# Computed Redesign of an Antibody Fv Against a Bacterial PilZ Domain

## The starting design and its footprint

The target was a PilZ domain-containing protein from Bacillales; PilZ domains are best known as receptors for the bacterial messenger cyclic di-GMP. The binder was an antibody Fv, with a heavy (VH) and a light (VL) variable domain. Structures and binding effects alike were computed by a structure prediction model, not measured. Residues are numbered sequentially along each chain, not by an antibody scheme.

Target sequence: MDDSSRKEPFRYVMNQPIECWLELPAGNSGPGAGKLTEGVLLDLSRSGCKVRTSLNLRFTAGDTKLIIHFQLAEDKLQFEGSVRWGWMFGLGQFQYGIRLDLQEAEEEHLLRELEIWTNTRRAQGL

Starting design: VH: QVQLVQSGAEVRKPGASVKVSCKASGDSFRNYVYSWVRQAPGQGLEWMGGILVYWGATNYAQAFQGRVTITANESTSTAYMELSSLRSEDTAIYYCARGDDDDPYFDYWGAGTLVTVSS VL: DIQMTQSPSTLSASIGDRVTITCRASEGVNDALAWYQQKPGKAPKLLIYKASNLYSGAPSRFSGSGSGTDFTLTISSLQPDDFATYYCQQGWWSPFTFGGGTKLEIK

Co-folded model of the target and the binder:
Amino acid sequence: MDDSSRKEPFRYVMNQPIECWLELPAGNSGPGAGKLTEGVLLDLSRSGCKVRTSLNLRFTAGDTKLIIHFQLAEDKLQFEGSVRWGWMFGLGQFQYGIRLDLQEAEEEHLLRELEIWTNTRRAQGL
Amino acid sequence: QVQLVQSGAEVRKPGASVKVSCKASGDSFRNYVYSWVRQAPGQGLEWMGGILVYWGATNYAQAFQGRVTITANESTSTAYMELSSLRSEDTAIYYCARGDDDDPYFDYWGAGTLVTVSS
Amino acid sequence: DIQMTQSPSTLSASIGDRVTITCRASEGVNDALAWYQQKPGKAPKLLIYKASNLYSGAPSRFSGSGSGTDFTLTISSLQPDDFATYYCQQGWWSPFTFGGGTKLEIK
Repeated sequence: MDDSSRKEPFRYVMNQPIECWLELPAGNSGPGAGKLTEGVLLDLSRSGCKVRTSLNLRFTAGDTKLIIHFQLAEDKLQFEGSVRWGWMFGLGQFQYGIRLDLQEAEEEHLLRELEIWTNTRRAQGL
Repeated sequence: QVQLVQSGAEVRKPGASVKVSCKASGDSFRNYVYSWVRQAPGQGLEWMGGILVYWGATNYAQAFQGRVTITANESTSTAYMELSSLRSEDTAIYYCARGDDDDPYFDYWGAGTLVTVSS
Repeated sequence: DIQMTQSPSTLSASIGDRVTITCRASEGVNDALAWYQQKPGKAPKLLIYKASNLYSGAPSRFSGSGSGTDFTLTISSLQPDDFATYYCQQGWWSPFTFGGGTKLEIK
């Protein structure tokens, strides 16, 4: 049986941060639900990521859900996530540890895009 | 298996600065948050600040803002805390502690560095 | 900063007692709460993380519960090794602040 443990030994640190976009689902936000806020993806694993953004989530409800959008390689990816912790990073900027709430098909899609991305970097000597 | 080895005890006069080091072993230094926590004699634990090593991103508790500087050197796997404008109230044991970058709970602690501020 | 308030500040108990220590956050911290044990002259040791998960190597008589703002550490049957000071700490939002501590003393 496949084990998708969150303690995976690999985590891809983005030496060059990848642009991402963050939104709060319409069901748990006020006016402007669905707006996209720019951020950068700092690292990524099968089960989680770290991002930096101007979106302030400190005072949102305890089970803070968001949708993260990014593209590593061929396909645009969109996943639901849960904020686990936050870190202030200068004025108006925040860093978050996010758990990705992936279904099996979404995890497989992410892993395919990660493989393409890593192979491209290896071919370029990165 | 991770060890955090701190520099030795320091004595300083009021108004001076002190810099304490914390060398990490047995892990991938850049992937972790390193925090500094102090404890005055007979008192509780006080989180001072921390650093996300890979990005060099620091955060400081309000009580120390402007007096504390936390840095890291990846090539030596060493974190540093410098506290300036020392007062007698800064006499304390200063601990370094490592948290997981996904779960900021301190799994590993240094043995502490006594800093004594007296005239 | 999120203020963490522990109670009681001092607790006297006998070997074999069930002991309960509480911690309250000034704002919601989800389940992002840790408990530490500290003995005199020693660095703190992690006992509980994410409110209720026992850290590897911690005795099974320790348990944690709670979410949001109210948290509890329980020792089911107090042992001689358990006389120490206990701290809670929130891991939701930096600065990752500590409670004031609970000193557990022999009666």

The starting design was modelled over a target strand running through Trp85, Gly86, Trp87 and Met88, bordered by basic residues. VH Val33 and Asn59 packed on target Trp87, and VH Trp55 on Pro17 and Leu42. In VH CDR3, Asp102 and Asp103 formed salt bridges with basic target residues. From VL CDR3, Trp92 and Trp93 packed around the strand, while VL Glu27 paired with target Arg58. Each design below was compared with the baseline, meaning the best design up to that point.

## VL CDR3 and the centre of VH CDR2

The first design carried VL S94D/F96L, and its likely effect was a large predicted loss of binding strength. In the baseline, Ser94 made a backbone-to-backbone hydrogen bond with target Gly86, and Phe96 packed on Trp87. Neither replacement was placed confidently. Leucine lacks the aromatic ring of phenylalanine, which may have mattered beside a tryptophan, but the two mutations were not separated. The baseline was kept.

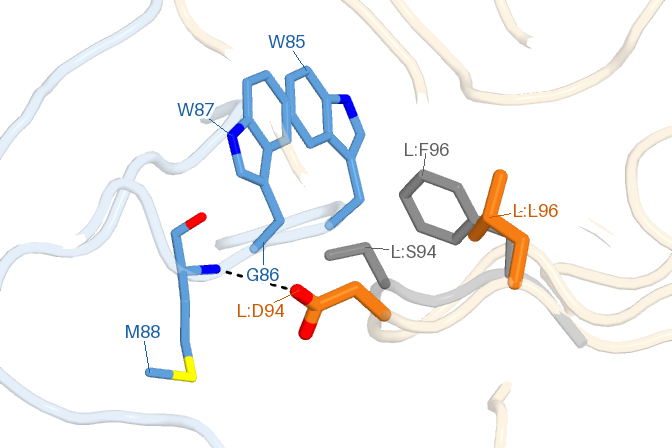
Close-up of VL S94D/F96L near target Trp85, Gly86, Trp87 and Met88, with the old side chains gray, the new ones orange and the target's residues blue. Here and below, any dashes link polar atoms that lie close in one sampled model; the description keeps to bonds found in a majority of the models.

The next design, VH A57M, was flagged for a plain loss of predicted affinity. Ala57, in CDR2, had packed on target Phe89. The longer methionine could not be placed with confidence, so the contacts do not explain the result. Alanine was retained.

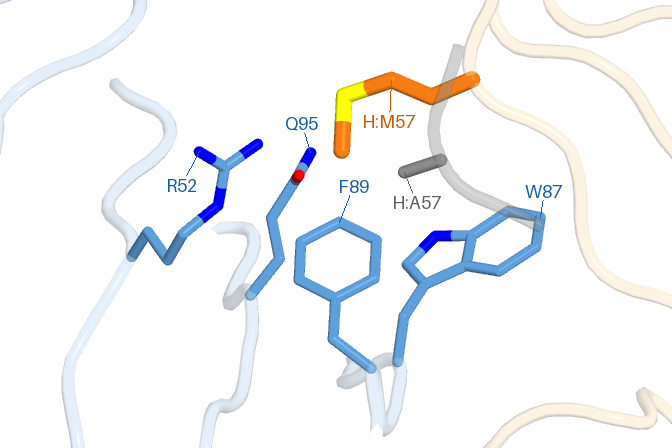
Close-up of VH A57M near target Arg52, Trp87, Phe89 and Gln95.

## VH CDR3 and the neighbouring VL loops

For VH D102A/VL N30D, the computed result was far weaker predicted binding to the target. VH Asp102 had formed salt bridges with target Arg11 and Lys50, and its backbone had hydrogen-bonded to Trp85; VL Asn30 had only grazed Gly62. Both new side chains lacked a reliable position. Alanine carries no charge, so lost attraction to the basic residues probably contributed, although N30D could also have played a part. The baseline stood.

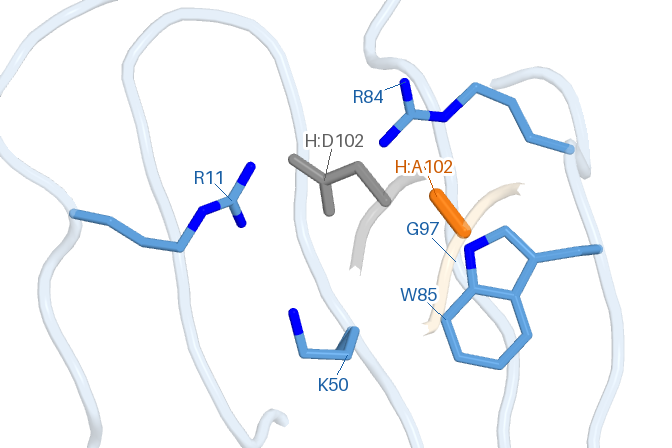
Close-up of VH D102A laid onto the earlier design's pose, near target Arg11, Lys50, Arg84, Trp85 and Gly97.

With VL W92L, the modelled interface was likely better than that of the baseline. Trp92 had packed on target Val83, Arg84 and Trp85; Leu92 gave up that packing but kept the backbone pairing with Gly86. Nearby, VL Trp93 exchanged target Phe94 for Leu57, and the VL Ser94 side chain gained a hydrogen bond to the backbone of Met88. A plausible reading is that a smaller hydrophobic residue suited this position better than a bulky one. As a single mutation, W92L can be credited with the predicted gain, and it was carried forward.

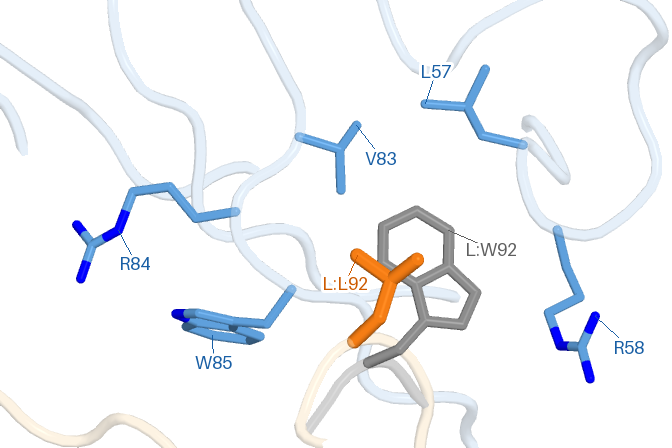
Close-up of VL W92L near target Leu57, Arg58, Val83, Arg84 and Trp85.

With VH P104R introduced, the predicted affinity held about steady. Arg104 packed on target Trp85, as Pro104 had. VH Asp101 gained a salt bridge with Lys50 while Asp102 lost its own; VH Trp55 gained packing on Val13, and VL Ser94 lost packing on Trp87. These exchanges may roughly have offset one another. The mutation was not adopted.

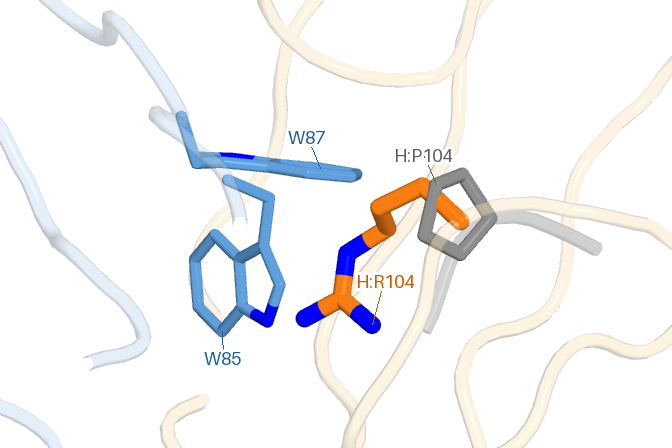
Close-up of VH P104R near target Trp85 and Trp87.

## The strand between VH CDR2 and VL CDR3

Once VH N59M/VL L92Y was introduced, the binder became, by prediction, a much weaker one. VH Asn59 had packed on target Trp87 and hydrogen-bonded through its side chain to the backbone of Met88. Met59 kept only the packing, since its side chain is a poor hydrogen-bonding group. VL Tyr92 retained the pairing with Gly86 and added packing on Arg84, and VH Asp101 gained contacts with Lys50. The lost polar contact may have outweighed these gains, but the pair leaves the cause open. The baseline was unchanged.

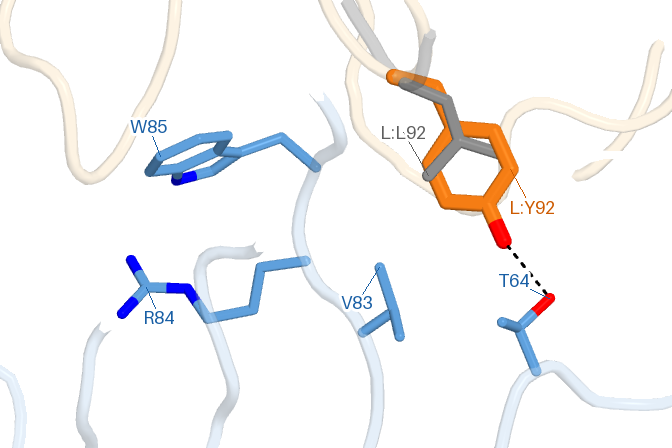
Close-up of VL L92Y near target Thr64, Val83, Arg84 and Trp85.

VL L92Q/S94H followed, and its likely effect was a large drop in predicted binding strength. Leu92 had paired with target Gly86 through its backbone; Ser94 had done the same, while also packing on Trp87 and hydrogen-bonding to the backbone of Met88. Neither new residue settled in a trustworthy position, so the contacts offer no clear cause. Both mutations were dropped.

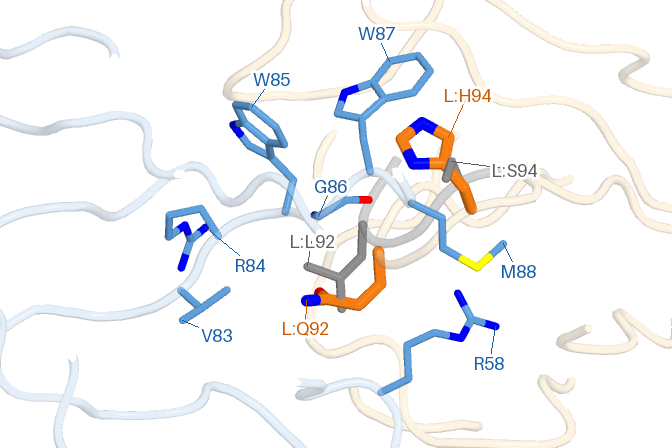
Close-up of VL L92Q/S94H near target Arg58, Val83, Arg84, Trp85, Gly86, Trp87 and Met88.

VH W55Y/P104M was flagged for a plain gain in predicted affinity. Trp55 had packed on target Leu42; Tyr55 packed on Leu42, Lys50 and Gln95 and hydrogen-bonded to Asp43. Met104 packed on Trp87 as well as Trp85, which Pro104 had already reached. VH Asp101 also gained a salt bridge with Lys50 and a backbone hydrogen bond to Trp85, while VL Ser94 lost packing on Trp87. Tyrosine offers both a ring and a hydroxyl, which may suit this mixed surface, though the credit is shared with P104M. Both mutations entered the baseline.

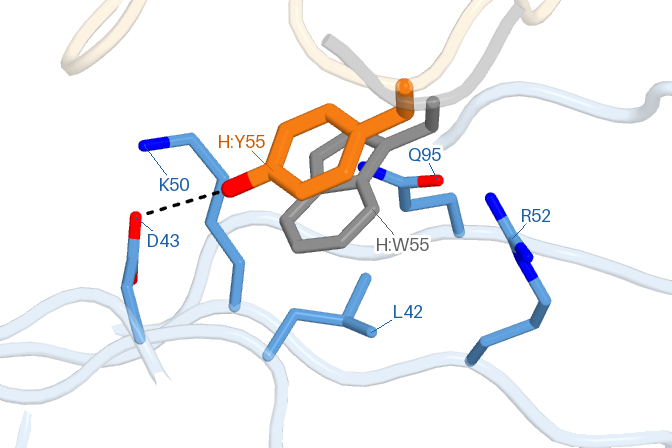
Close-up of VH W55Y near target Leu42, Asp43, Lys50, Arg52 and Gln95.

## VH CDR2 and its VL neighbours

For VH L52K/VL E27S, the computed result was again far weaker predicted binding to the target. Leu52 had packed on target Trp85 and Trp87; Lys52 kept both and added Gln95. VL Glu27 had formed a salt bridge with Arg58, whereas Ser27 found no steady partner. VH Met104 also lost Trp87, while the Asp102 backbone gained a hydrogen bond to Arg84. Loss of the Glu27 charge is one likely contributor, not isolated from L52K. The baseline remained.

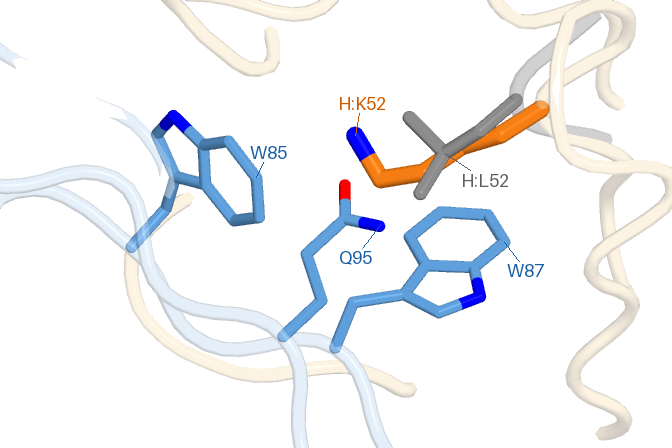
Close-up of VH L52K near target Trp85, Trp87 and Gln95.

With VH T58V/VL W93Q, the modelled interface was likely much worse than the baseline's. VH Thr58 had made only light contact with target Trp87, Met88 and Phe89, but VL Trp93 had packed on Leu57, Arg58, Gly86 and Tyr96. Neither replacement was confidently positioned. Glutamine lacks tryptophan's broad aromatic surface, a plausible but unisolated reason. Neither mutation was kept.

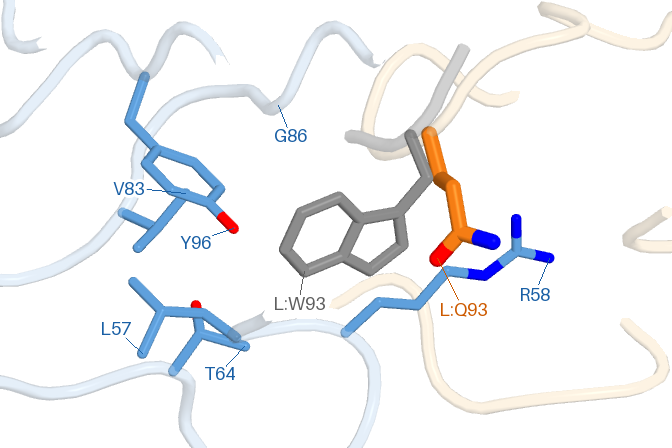
Close-up of VL W93Q laid onto the earlier design's pose, near target Leu57, Arg58, Thr64, Val83, Gly86 and Tyr96.

With VH L52R/Y55H introduced, the predicted affinity fell plainly. Arg52 still packed on target Trp85 and Trp87 and hydrogen-bonded to Gln95, but it brought a positive charge close to Lys50. His55 kept Leu42 and the hydrogen bond to Asp43, losing the packing on Lys50 and Gln95. Repulsion between like charges may have contributed, alongside any effect of Y55H. The baseline stayed in place.

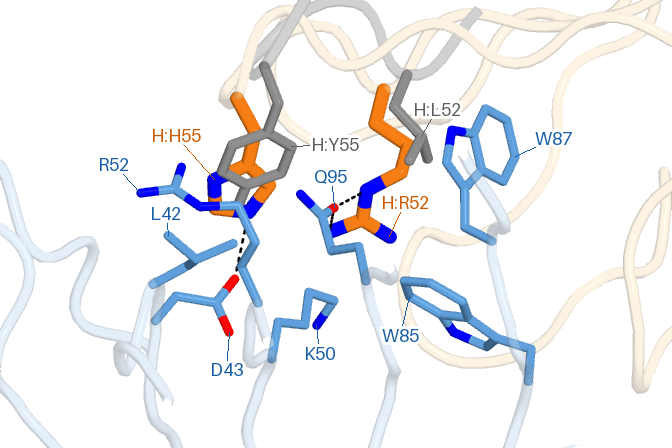
Close-up of VH L52R/Y55H near target Leu42, Asp43, Lys50, Arg52, Trp85, Trp87 and Gln95.

Once VH L52A/N59D was introduced, the binder became, by prediction, a plainly weaker one. Leu52's packing on target Trp85 and Trp87 shrank to slight contact with Trp87 and Gln95. Asp59 preserved the hydrogen bond to the Met88 backbone and packed on Trp87 and Met88. Elsewhere, VH Asp101 gained a salt bridge with Arg11 and VL Trp93 gained Val83, while VH Tyr55 lost Gln95. The small alanine probably left too little hydrophobic surface, though N59D may also have weighed on the result. Neither mutation was adopted.

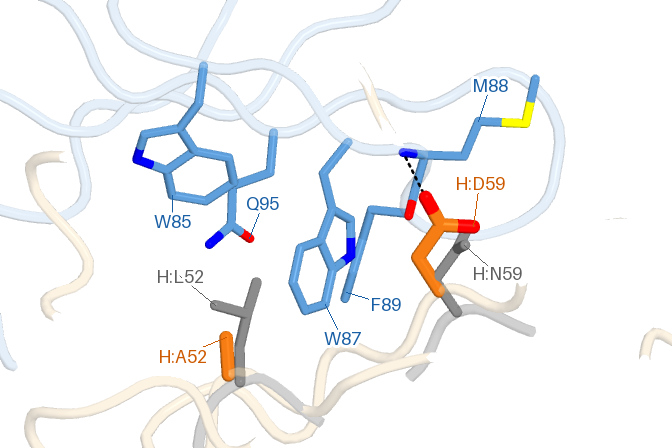
Close-up of VH L52A/N59D near target Trp85, Trp87, Met88, Phe89 and Gln95.

VH L52M/VL W93Y was next, and its likely effect was a large loss of predicted binding strength. Met52 packed on target Trp85 and Trp87 just as Leu52 had. VL Tyr93, however, left Leu57, Arg58, Gly86 and Tyr96 for Gly62, Val83 and Arg84, and VH Tyr54 lost Val13. The change of partners at VL 93 may have been costly, but L52M cannot be excluded. The baseline was retained.

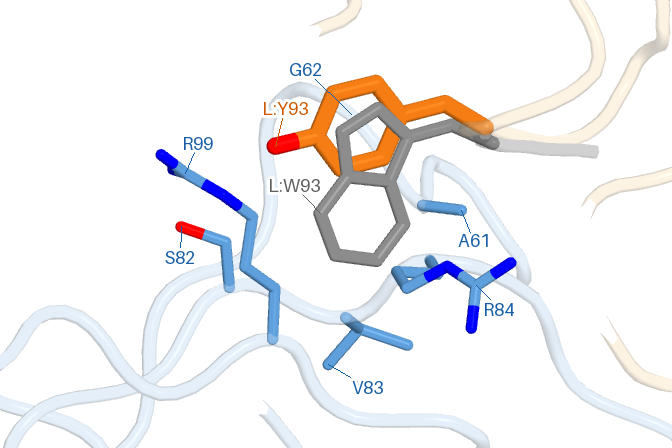
Close-up of VL W93Y, with the old binder laid onto the new pose, near target Ala61, Gly62, Ser82, Val83, Arg84 and Arg99.

VH A57L/VL S94T was flagged for a plain gain in predicted affinity. VH Ala57 had touched target Trp87 and Gln95 only lightly; Leu57 packed on Phe89 and Gln95. VL Thr94 kept the backbone pairing with Gly86, packed on Trp87 and hydrogen-bonded through its side chain to the Met88 backbone. Added hydrophobic surface at VH 57 may have helped, although the poorer result for A57M suggests that size alone is no guide. The pair was carried forward together.

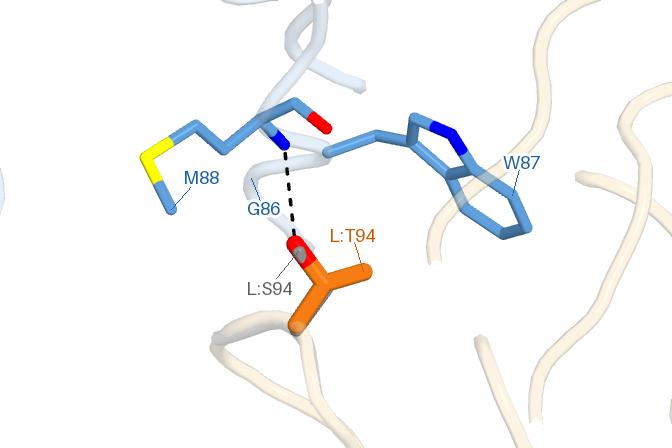
Close-up of VL S94T near target Gly86, Trp87 and Met88.

## The final interface

This last baseline was the best design overall, and it was predicted to bind far better than the starting design. It combined VH W55Y/A57L/P104M with VL W92L/S94T.

Final design: VH: QVQLVQSGAEVRKPGASVKVSCKASGDSFRNYVYSWVRQAPGQGLEWMGGILVYYGLTNYAQAFQGRVTITANESTSTAYMELSSLRSEDTAIYYCARGDDDDMYFDYWGAGTLVTVSS VL: DIQMTQSPSTLSASIGDRVTITCRASEGVNDALAWYQQKPGKAPKLLIYKASNLYSGAPSRFSGSGSGTDFTLTISSLQPDDFATYYCQQGLWTPFTFGGGTKLEIK

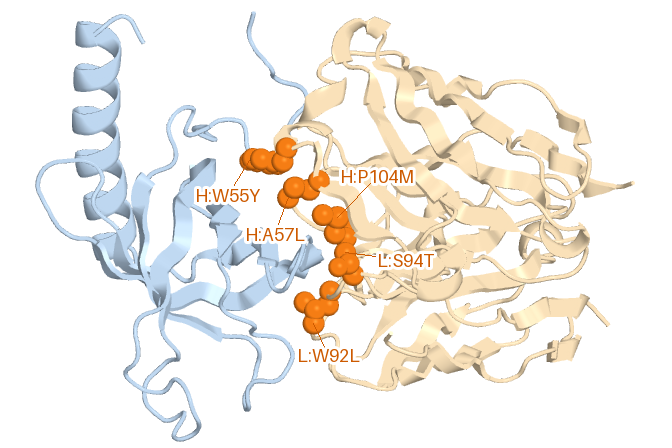
The whole final complex, with the target pale blue, the binder pale orange and the side chains that differ from the start as orange spheres.

## What this target wants from a binder

The predictions favor hydrophobic side chains over target Trp85 and Trp87. At VH 52, leucine was preferred: designs with lysine, arginine, alanine or methionine all fell behind, though each carried a second mutation. Leucine at VH 57 and methionine at VH 104 appeared in improved designs, also in company; alone, methionine at 57 was unfavorable and arginine at 104 roughly neutral.

At the strand's edges, the predictions favor tyrosine at VH 55, asparagine at VH 59, and serine or threonine at VL 94, where aspartate and histidine accompanied large losses. Leucine at VL 92 has the clearest support, having beaten tryptophan on its own. Tryptophan at VL 93 and phenylalanine at VL 96 are best kept.

Against the target's basic residues, acidic side chains are favored, notably VH Asp102 and VL Glu27, though neither was tested alone. Changes to avoid are removing those charges, placing a positive charge near target Lys50, and trading the tryptophan at VL 93 for a polar residue.